# Side-chain swaps in a nanobody against an oomycete peptidylprolyl isomerase

The starting design is a 124-residue nanobody (VHH) with no reliably predicted position on its target, a peptidylprolyl isomerase from Oomycota. All structures and effects on binding are computed predictions, not measurements.

Starting design: EVQLVESGGGVVQPGGSLRLSCAASGFTFRDYVMYWYRQAAGIERELIAAISRFGNTYYVDSVKGRFTISRDNSENTMYLQMNSLRAEDTGLYYCARGFVRLAVPNSRPRPSSWGQGTLVTVSS

Target: MAPPHSPEAEHIELETTKPGDGTNFPKDGDTVRVHYIGKLADGTLFDSSRERGRTFEFLARVGAGQVIRGWDDGIKRMSKGQIARLALPPSFAYGEHGYPPIIPQHATLYFEIELLTYYTPPPRN

Here is the predicted structure of the unmutated complex.
Amino acid sequence: MAPPHSPEAEHIELETTKPGDGTNFPKDGDTVRVHYIGKLADGTLFDSSRERGRTFEFLARVGAGQVIRGWDDGIKRMSKGQIARLALPPSFAYGEHGYPPIIPQHATLYFEIELLTYYTPPPRN
Amino acid sequence: EVQLVESGGGVVQPGGSLRLSCAASGFTFRDYVMYWYRQAAGIERELIAAISRFGNTYYVDSVKGRFTISRDNSENTMYLQMNSLRAEDTGLYYCARGFVRLAVPNSRPRPSSWGQGTLVTVSS
């Protein structure tokens, strides 16, 4: 019997809707560039990178805690070019407090994320 | 420096209307969730309405259907249209700045900046 691997916490769910290249996965320290749409369980849009005239670029190092936990975990499981739907339980998002009134307490968040590219952050940027 | 300046408060009869404004400067207004809070005498400030950077609106039950929050990103201004005013709506109304992007971790969702408030008095 394998030893327990999982912590007490839940895990994220990830479903591929467009495959990536299957070989180029972001690693700790890489900078990722994504498009995303974020919705609540009832379908309410709470955030999107695809708003008029702007693209969200995730400039944080992977594994550095610069985004909500579920993004950090989920993006490391995606390869370049992939589009995936993620379901983030509250412990991977805003937890018991939420971000009222926009994100309720104990909310599961649903994202569609497109991993456009990633790279080691250039020192001269 | 971040500044939030409320205006439009005043004295109004029950059933009347007022429109509050919050002029913002010192930050990229269109990137932020914005809030209206109110404070009656002797009571903690309470959130009454919020508007996301996409224009999604949220209200507490006591004002739903009577108040309308809106924003004009080209003018860096948020508004609160208050209709069918009641005596219990009397209080100091505060504009408050929320968060930029949801994907950024926050230890606790709280307004990061506040205006000075504008007084609304509904005389009974």
């Amino acid at each position: 019997m394998a030893p327990p691997h999982s912590p007490e916490a839940e895990h994220i769910e990830l479903e591929t809707t467009k495959p990536g290249d299957g070989t180029n996965f972001p690693k700790d320290g890489d900078t990722v560039r994504v498009h995303y749409i974020g919705k609540l369980a009832d379908g309410t849009l709470f955030d999107s990178s695809r708003e008029r005239g702007r693209t969200f670029e995730f400039l944080a190092r992977v594994g550095a805690g610069q985004v909500i936990r579920g993004w950090d975990d989920g993006i490391k499981r995606m390869s370049k070019g992939q589009i995936a739907r993620l379901a983030l339980p509250p412990s991977f998002a805003y937890g018991e407090h939420g971000y009222p009134p926009i994100i309720p307490q104990h909310a599961t968040l649903y994202f569609e994320i497109e991993l456009l590219t990633y790279y080691t952050p250039p020192p001269r940027n | 420096e971040v500044q939030l300046v409320e205006s439009g408060g005043g004295v109004v009869q029950p059933g009347g209307s007022l429109r509050l404004s919050c002029a913002a400067s010192g930050f990229t207004f269109r990137d932020y969730v914005m809030y209206w809070y109110r404070q009656a005498a002797g009571i903690e400030r309470e959130l009454i309405a919020a508007i996301s950077r996409f224009g999604n609106t949220y209200y507490v039950d006591s004002v739903k259907g009577r108040f309308t929050i809106s924003r004009d990103n080209s003018e860096n201004t948020m508004y609160l249209q208050m209709n069918s005013l009641r005596a219990e709506d009397t209080g100091l109304y505060y504009c408050a700045r929320g968060f930029v992007r949801l994907a950024v971790p926050n230890s606790r969702p709280r307004p990061s900046s506040w205006g000075q408030g504008t007084l609304v008095t509904v005389s009974s």

Each trial modifies the parent, meaning the best design so far. Numbering is sequential along each chain, not by antibody convention, and residues belong to the binder unless assigned to the target.

## The three binding loops

Trial 1 combines R30L and Y35R in CDR1 with Y58P in CDR2, positions without defined contacts in the parent. The variant's engagement with the target likely fades. It also lacks a reliable placement, so contacts cannot explain the loss.

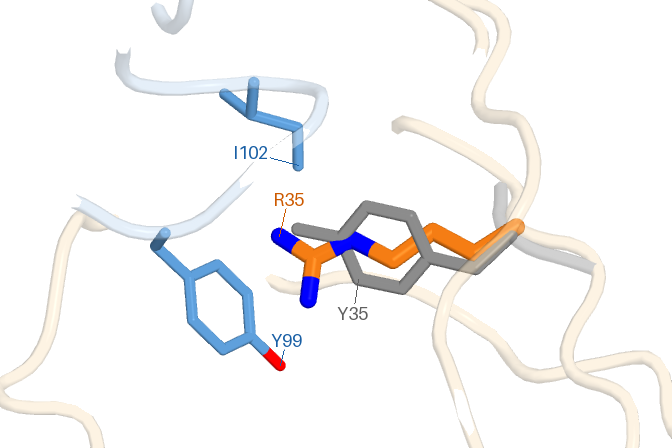
Y35R near target Y99 and I102, with the old binder laid onto the new pose, the old side chain gray, the new one orange and target residues blue. Each close-up shows one of several predicted models, with close polar atoms joined by dashes; a bond that most other predictions lack is treated as absent in the text.

Trial 2 removes an aromatic ring from CDR2 with F54A. When this swap is applied, contact with the target should weaken. Neither design docks convincingly, though the loss suggests that the ring offers useful packing surface.

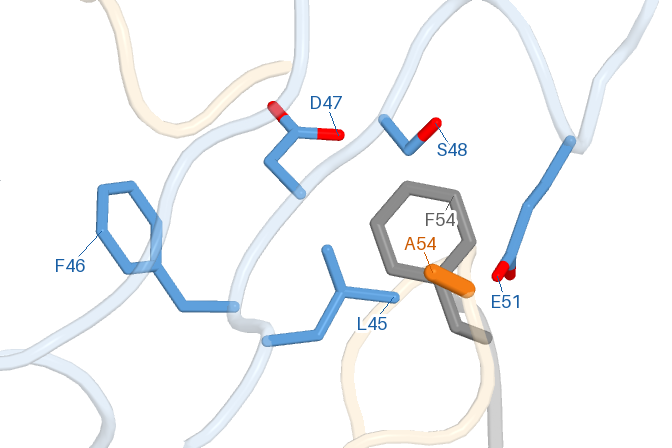
F54A with target L45, F46, D47, S48 and E51.

Trial 3 joins F54N to the CDR3 swaps A103M and P109W. Versus the parent, the variant is probably about as good a binder, and it is not retained. Its placement is uncertain, and the swaps may be individually neutral or may offset one another.

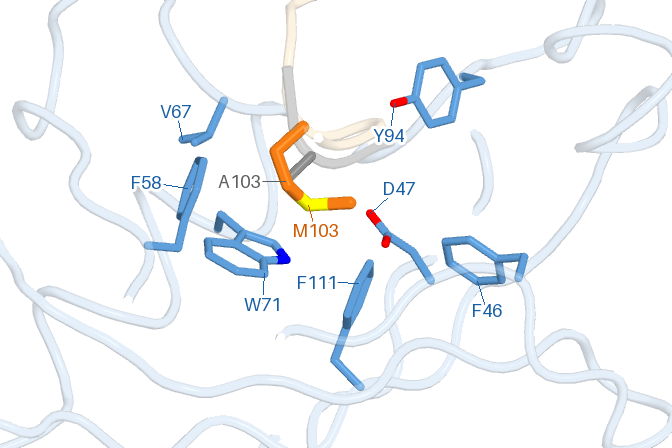
A103M among target residues including F46, F58, W71 and Y94.

Trial 4 exchanges a positive CDR3 side chain for a branched hydrophobic one. R101I is predicted to have essentially no effect on binding, and the parent stays. No clear pose emerges, but the charge seems dispensable in this background.

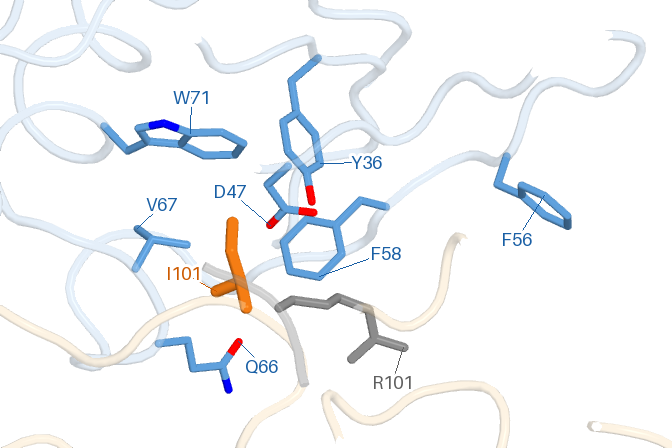
R101I near target residues including Y36, D47, F56 and W71.

Trial 5 introduces Y58I in CDR2 with R101D and N106S in CDR3. Binding by this variant is expected to trail that of the parent. Without a dependable structure or separate swaps, the lost ring, reversed charge and shortened side chain all remain possible causes.

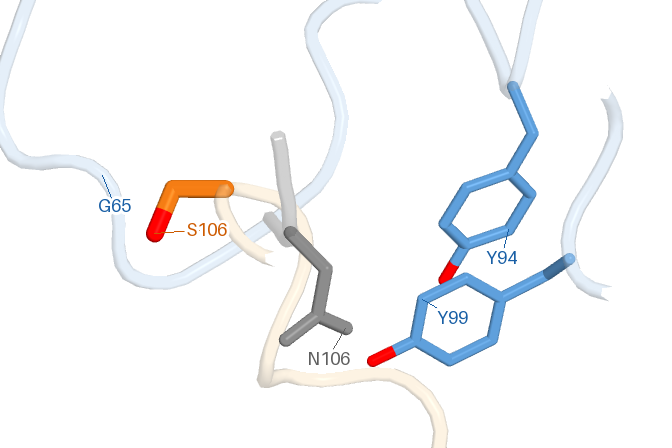
N106S with target G65, Y94 and Y99.

## The middle of CDR3

Trial 6 lengthens a polar side chain and makes it positive through N106R. The variant's engagement with the target likely remains steady. Its position is still unresolved, and the starting design remains the parent.

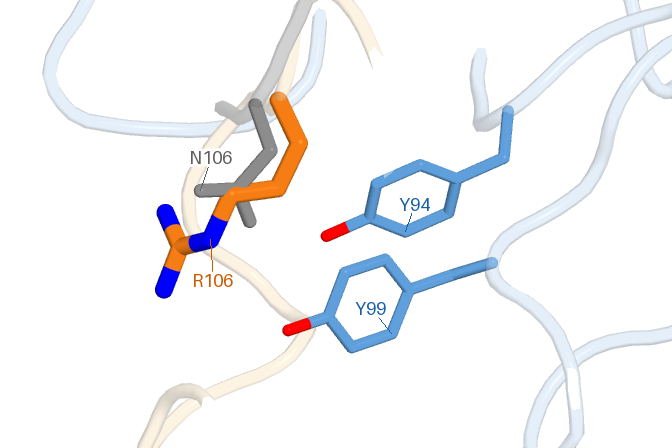
N106R beside target Y94 and Y99.

Trial 7 combines A103P, N106R and S107T, at positions with no established partners. When these swaps are applied, contact with the target should strengthen, and all three are carried forward. The nanobody now adopts a well-defined pose. P103 nestles against target Y36, F58, V67, I68 and W71 and forms a backbone-to-backbone hydrogen bond with target I68. R106 lies against target Y94 and Y99 and hydrogen-bonds to the backbone of target G98, while T107 makes no consistent contact. Proline plausibly suits this hydrophobic pocket and stiffens the loop, although this trial alone cannot assign credit.

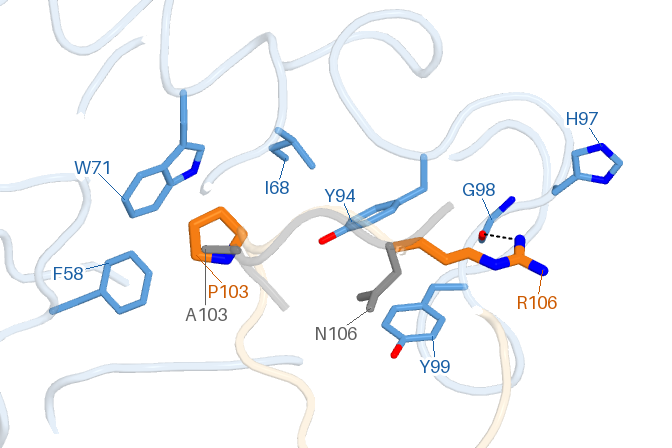
A103P and N106R with target residues including I68, W71, Y94 and Y99.

Trial 8 reverts the pocket-bound proline with P103A, keeping R106 and T107. Versus the parent, the variant is probably the weaker binder. The defined pose disappears, implying that the proline ring contributes something the other two swaps cannot supply.

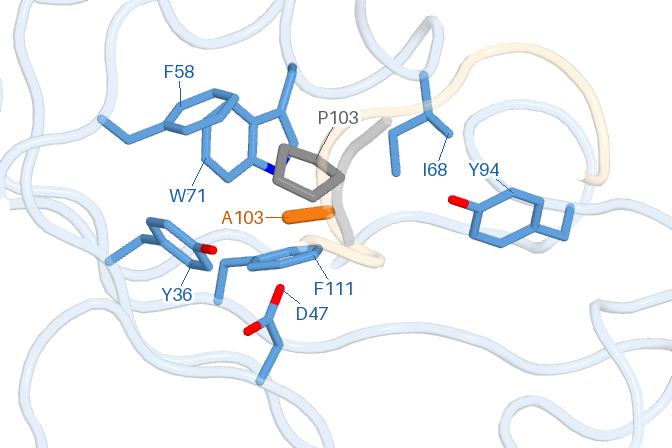
P103A among target residues including Y36, F58, I68 and W71.

## The pocket and its flanking surfaces

Trial 9 makes Y35G, A50V and F54L. In the parent, Y35 and A50 rest on target P101, while F54 covers target L45, F46, D47, S48 and E51. The combination is predicted to weaken binding greatly. The variant cannot be placed reliably, perhaps because both patches are disturbed at once, but no single swap can be blamed.

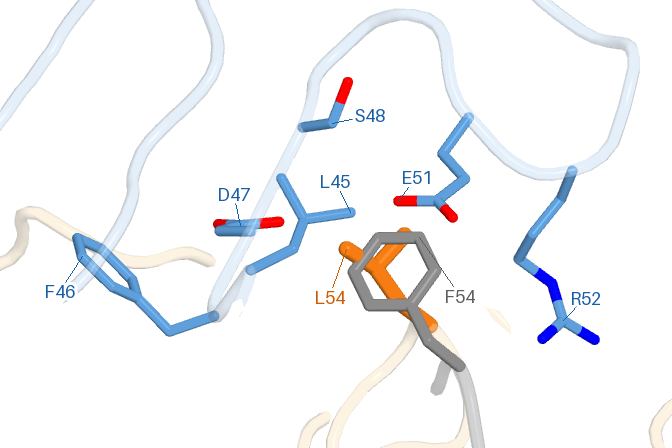
F54L beside target L45 through S48, E51 and R52.

Trial 10 applies P103F to the proline that meets target Y36, F58 and W71. Binding by the variant is expected to fall behind that of the parent. Its contacts are uncertain. Although the pocket is aromatic, phenylalanine may be too bulky, and like alanine it gives up proline's backbone constraint.

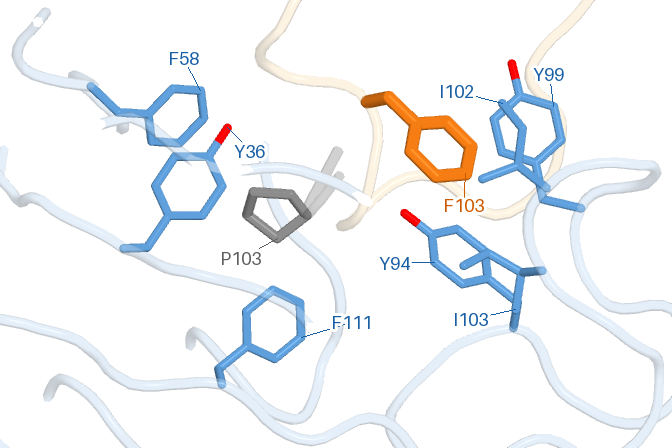
P103F, with the variant laid onto the earlier design's pose, near target residues including Y36, F58, Y94 and F111.

Trial 11 enlarges the ring lying along target L45 through S48 with F54W. The variant's engagement with the target likely diminishes, and its placement becomes unclear. Since alanine also loses ground in the starting design, phenylalanine may offer a suitable size and shape. The neutral result with asparagine includes two other swaps that could mask a cost.

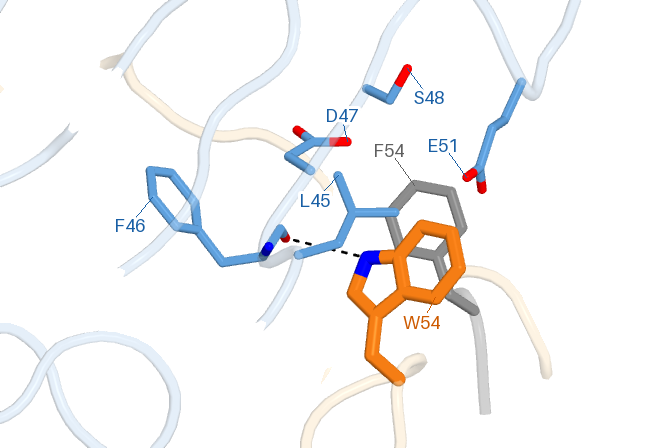
F54W with target L45, F46, D47, S48 and E51.

Trial 12 replaces the small side chain touching target P101 through A50K. With this swap, contact with the target should weaken sharply. No dependable pose remains. A long, charged lysine probably fits poorly against the nonpolar proline, and limited room would also be consistent with the valine-containing variant of trial 9.

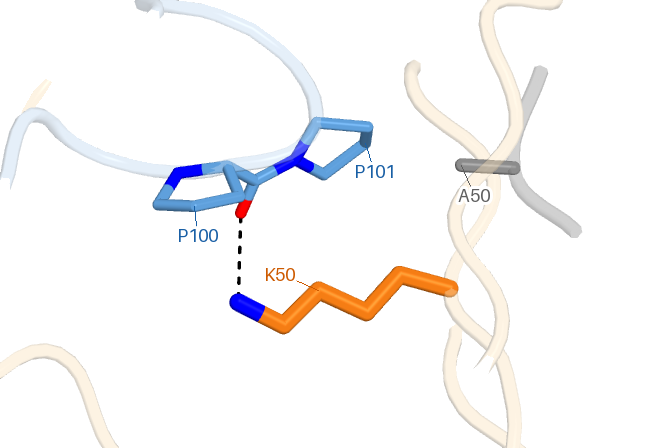
A50K near target P100 and P101.

## CDR1 and the neighboring loops

Trial 13 applies R30T to an arginine close to the like-charged target R54. Versus the parent, the variant is probably the stronger binder, and it becomes the new parent. T30 has no persistent target contact, so relief of repulsion is the likely benefit. R30L also removes this charge in trial 1, but in another background and alongside swaps that may outweigh any gain.

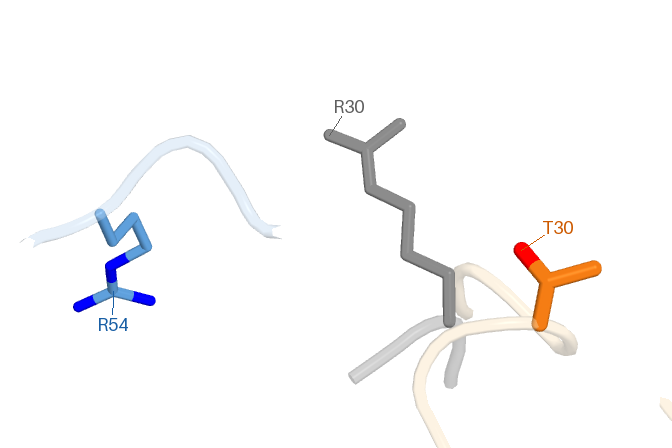
R30T with target R54.

Trial 14 combines Y58D, F99L and L102D. In the parent, Y58 touches target P101 and F99 leans on target R52. L102 sits among target F46, Y94, Y99, I102 and I103, with its backbone hydrogen-bonded to target D47. Together the swaps are predicted to weaken binding severely, and the pose is no longer defined. Burying aspartate among hydrophobic groups near an acidic residue is probably costly, though losing either aromatic ring may matter too.

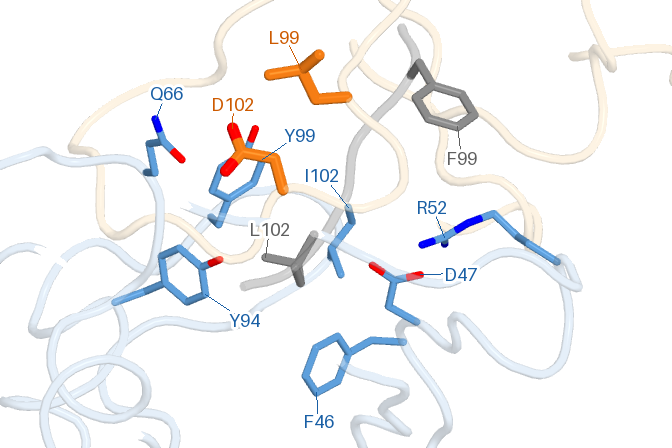
L102D and F99L with target residues including F46, D47, R52 and Y94.

Trial 15 adds one carbon, through V33I, to a side chain that only grazes target I102. Binding by the variant is expected to lag far behind that of the parent. It has no reliable placement, and the light original contact does not explain so large a loss. Crowding is one possibility.

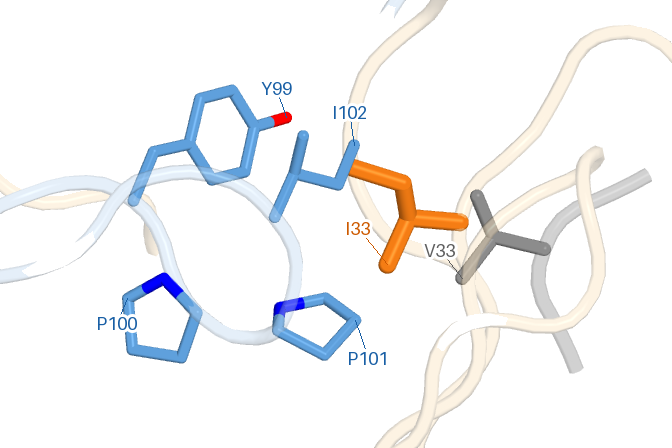
V33I near target Y99, P100, P101 and I102.

Trial 16 introduces G98E at the base of CDR3, where glycine makes no lasting target contact. The variant's engagement with the target likely intensifies greatly, and the swap is kept. E98 itself only brushes target Y99. Elsewhere, Y35 gains a hydrogen bond to that tyrosine, V100 loses its packing against it, and P109 settles onto target P101. The benefit therefore appears indirect, possibly arising from a change in how CDR3 sits.

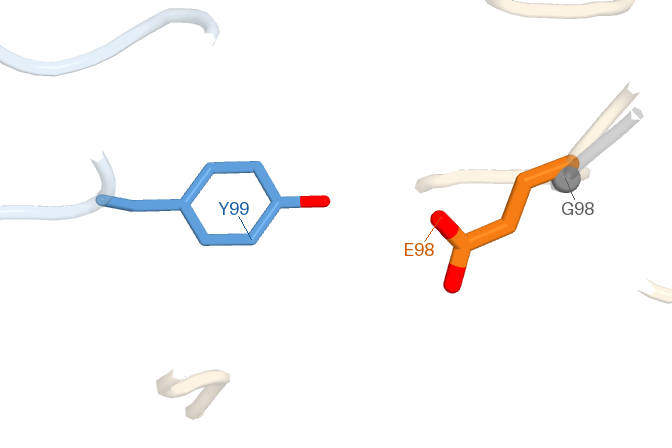
G98E beside target Y99.

## The assembled interface

The best design carries R30T, G98E, A103P, N106R and S107T. It has a confidently modelled interface and is predicted to bind far better than the starting design.

Final design: EVQLVESGGGVVQPGGSLRLSCAASGFTFTDYVMYWYRQAAGIERELIAAISRFGNTYYVDSVKGRFTISRDNSENTMYLQMNSLRAEDTGLYYCAREFVRLPVPRTRPRPSSWGQGTLVTVSS

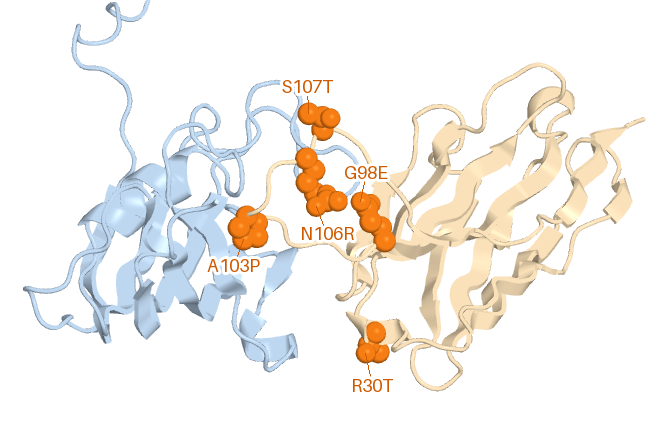
The whole final complex, with the target pale blue, the binder pale orange and side chains that differ from the start as orange spheres.

The predictions favor a CDR3 that presents compact hydrophobic side chains to the target's pocket. In the final model, P103 meets target Y36, F56 and W71 and retains its backbone hydrogen bond to target I68. L102 lies against target F46, Y94, Y99 and I103, with backbone hydrogen bonds to target D47 and Y94. V104 and P105 extend the packing to target F56 and G65 through I68, respectively, while the long side chain of R106 rests against target Y94 and Y99.

Around the pocket, the favored design uses aromatic rings and complementary charge. F54 lies along target L45 through D47, Y58 covers target P100 and P101, F99 meets target R52, and Y35 hydrogen-bonds to target Y99. R53 forms salt bridges with target D47 and E51, despite the nearby positive target R52.

The predictions also favor uncharged threonine at position 30, glutamate at 98, and the small V33 and A50, although these make little or no direct contact in the final model. They argue against enlarging those two small residues, placing a positive charge near target R54, or exchanging P103 or F54 for much smaller or larger side chains. Charge at position 102 also appears unfavorable, though that inference rests on combined swaps.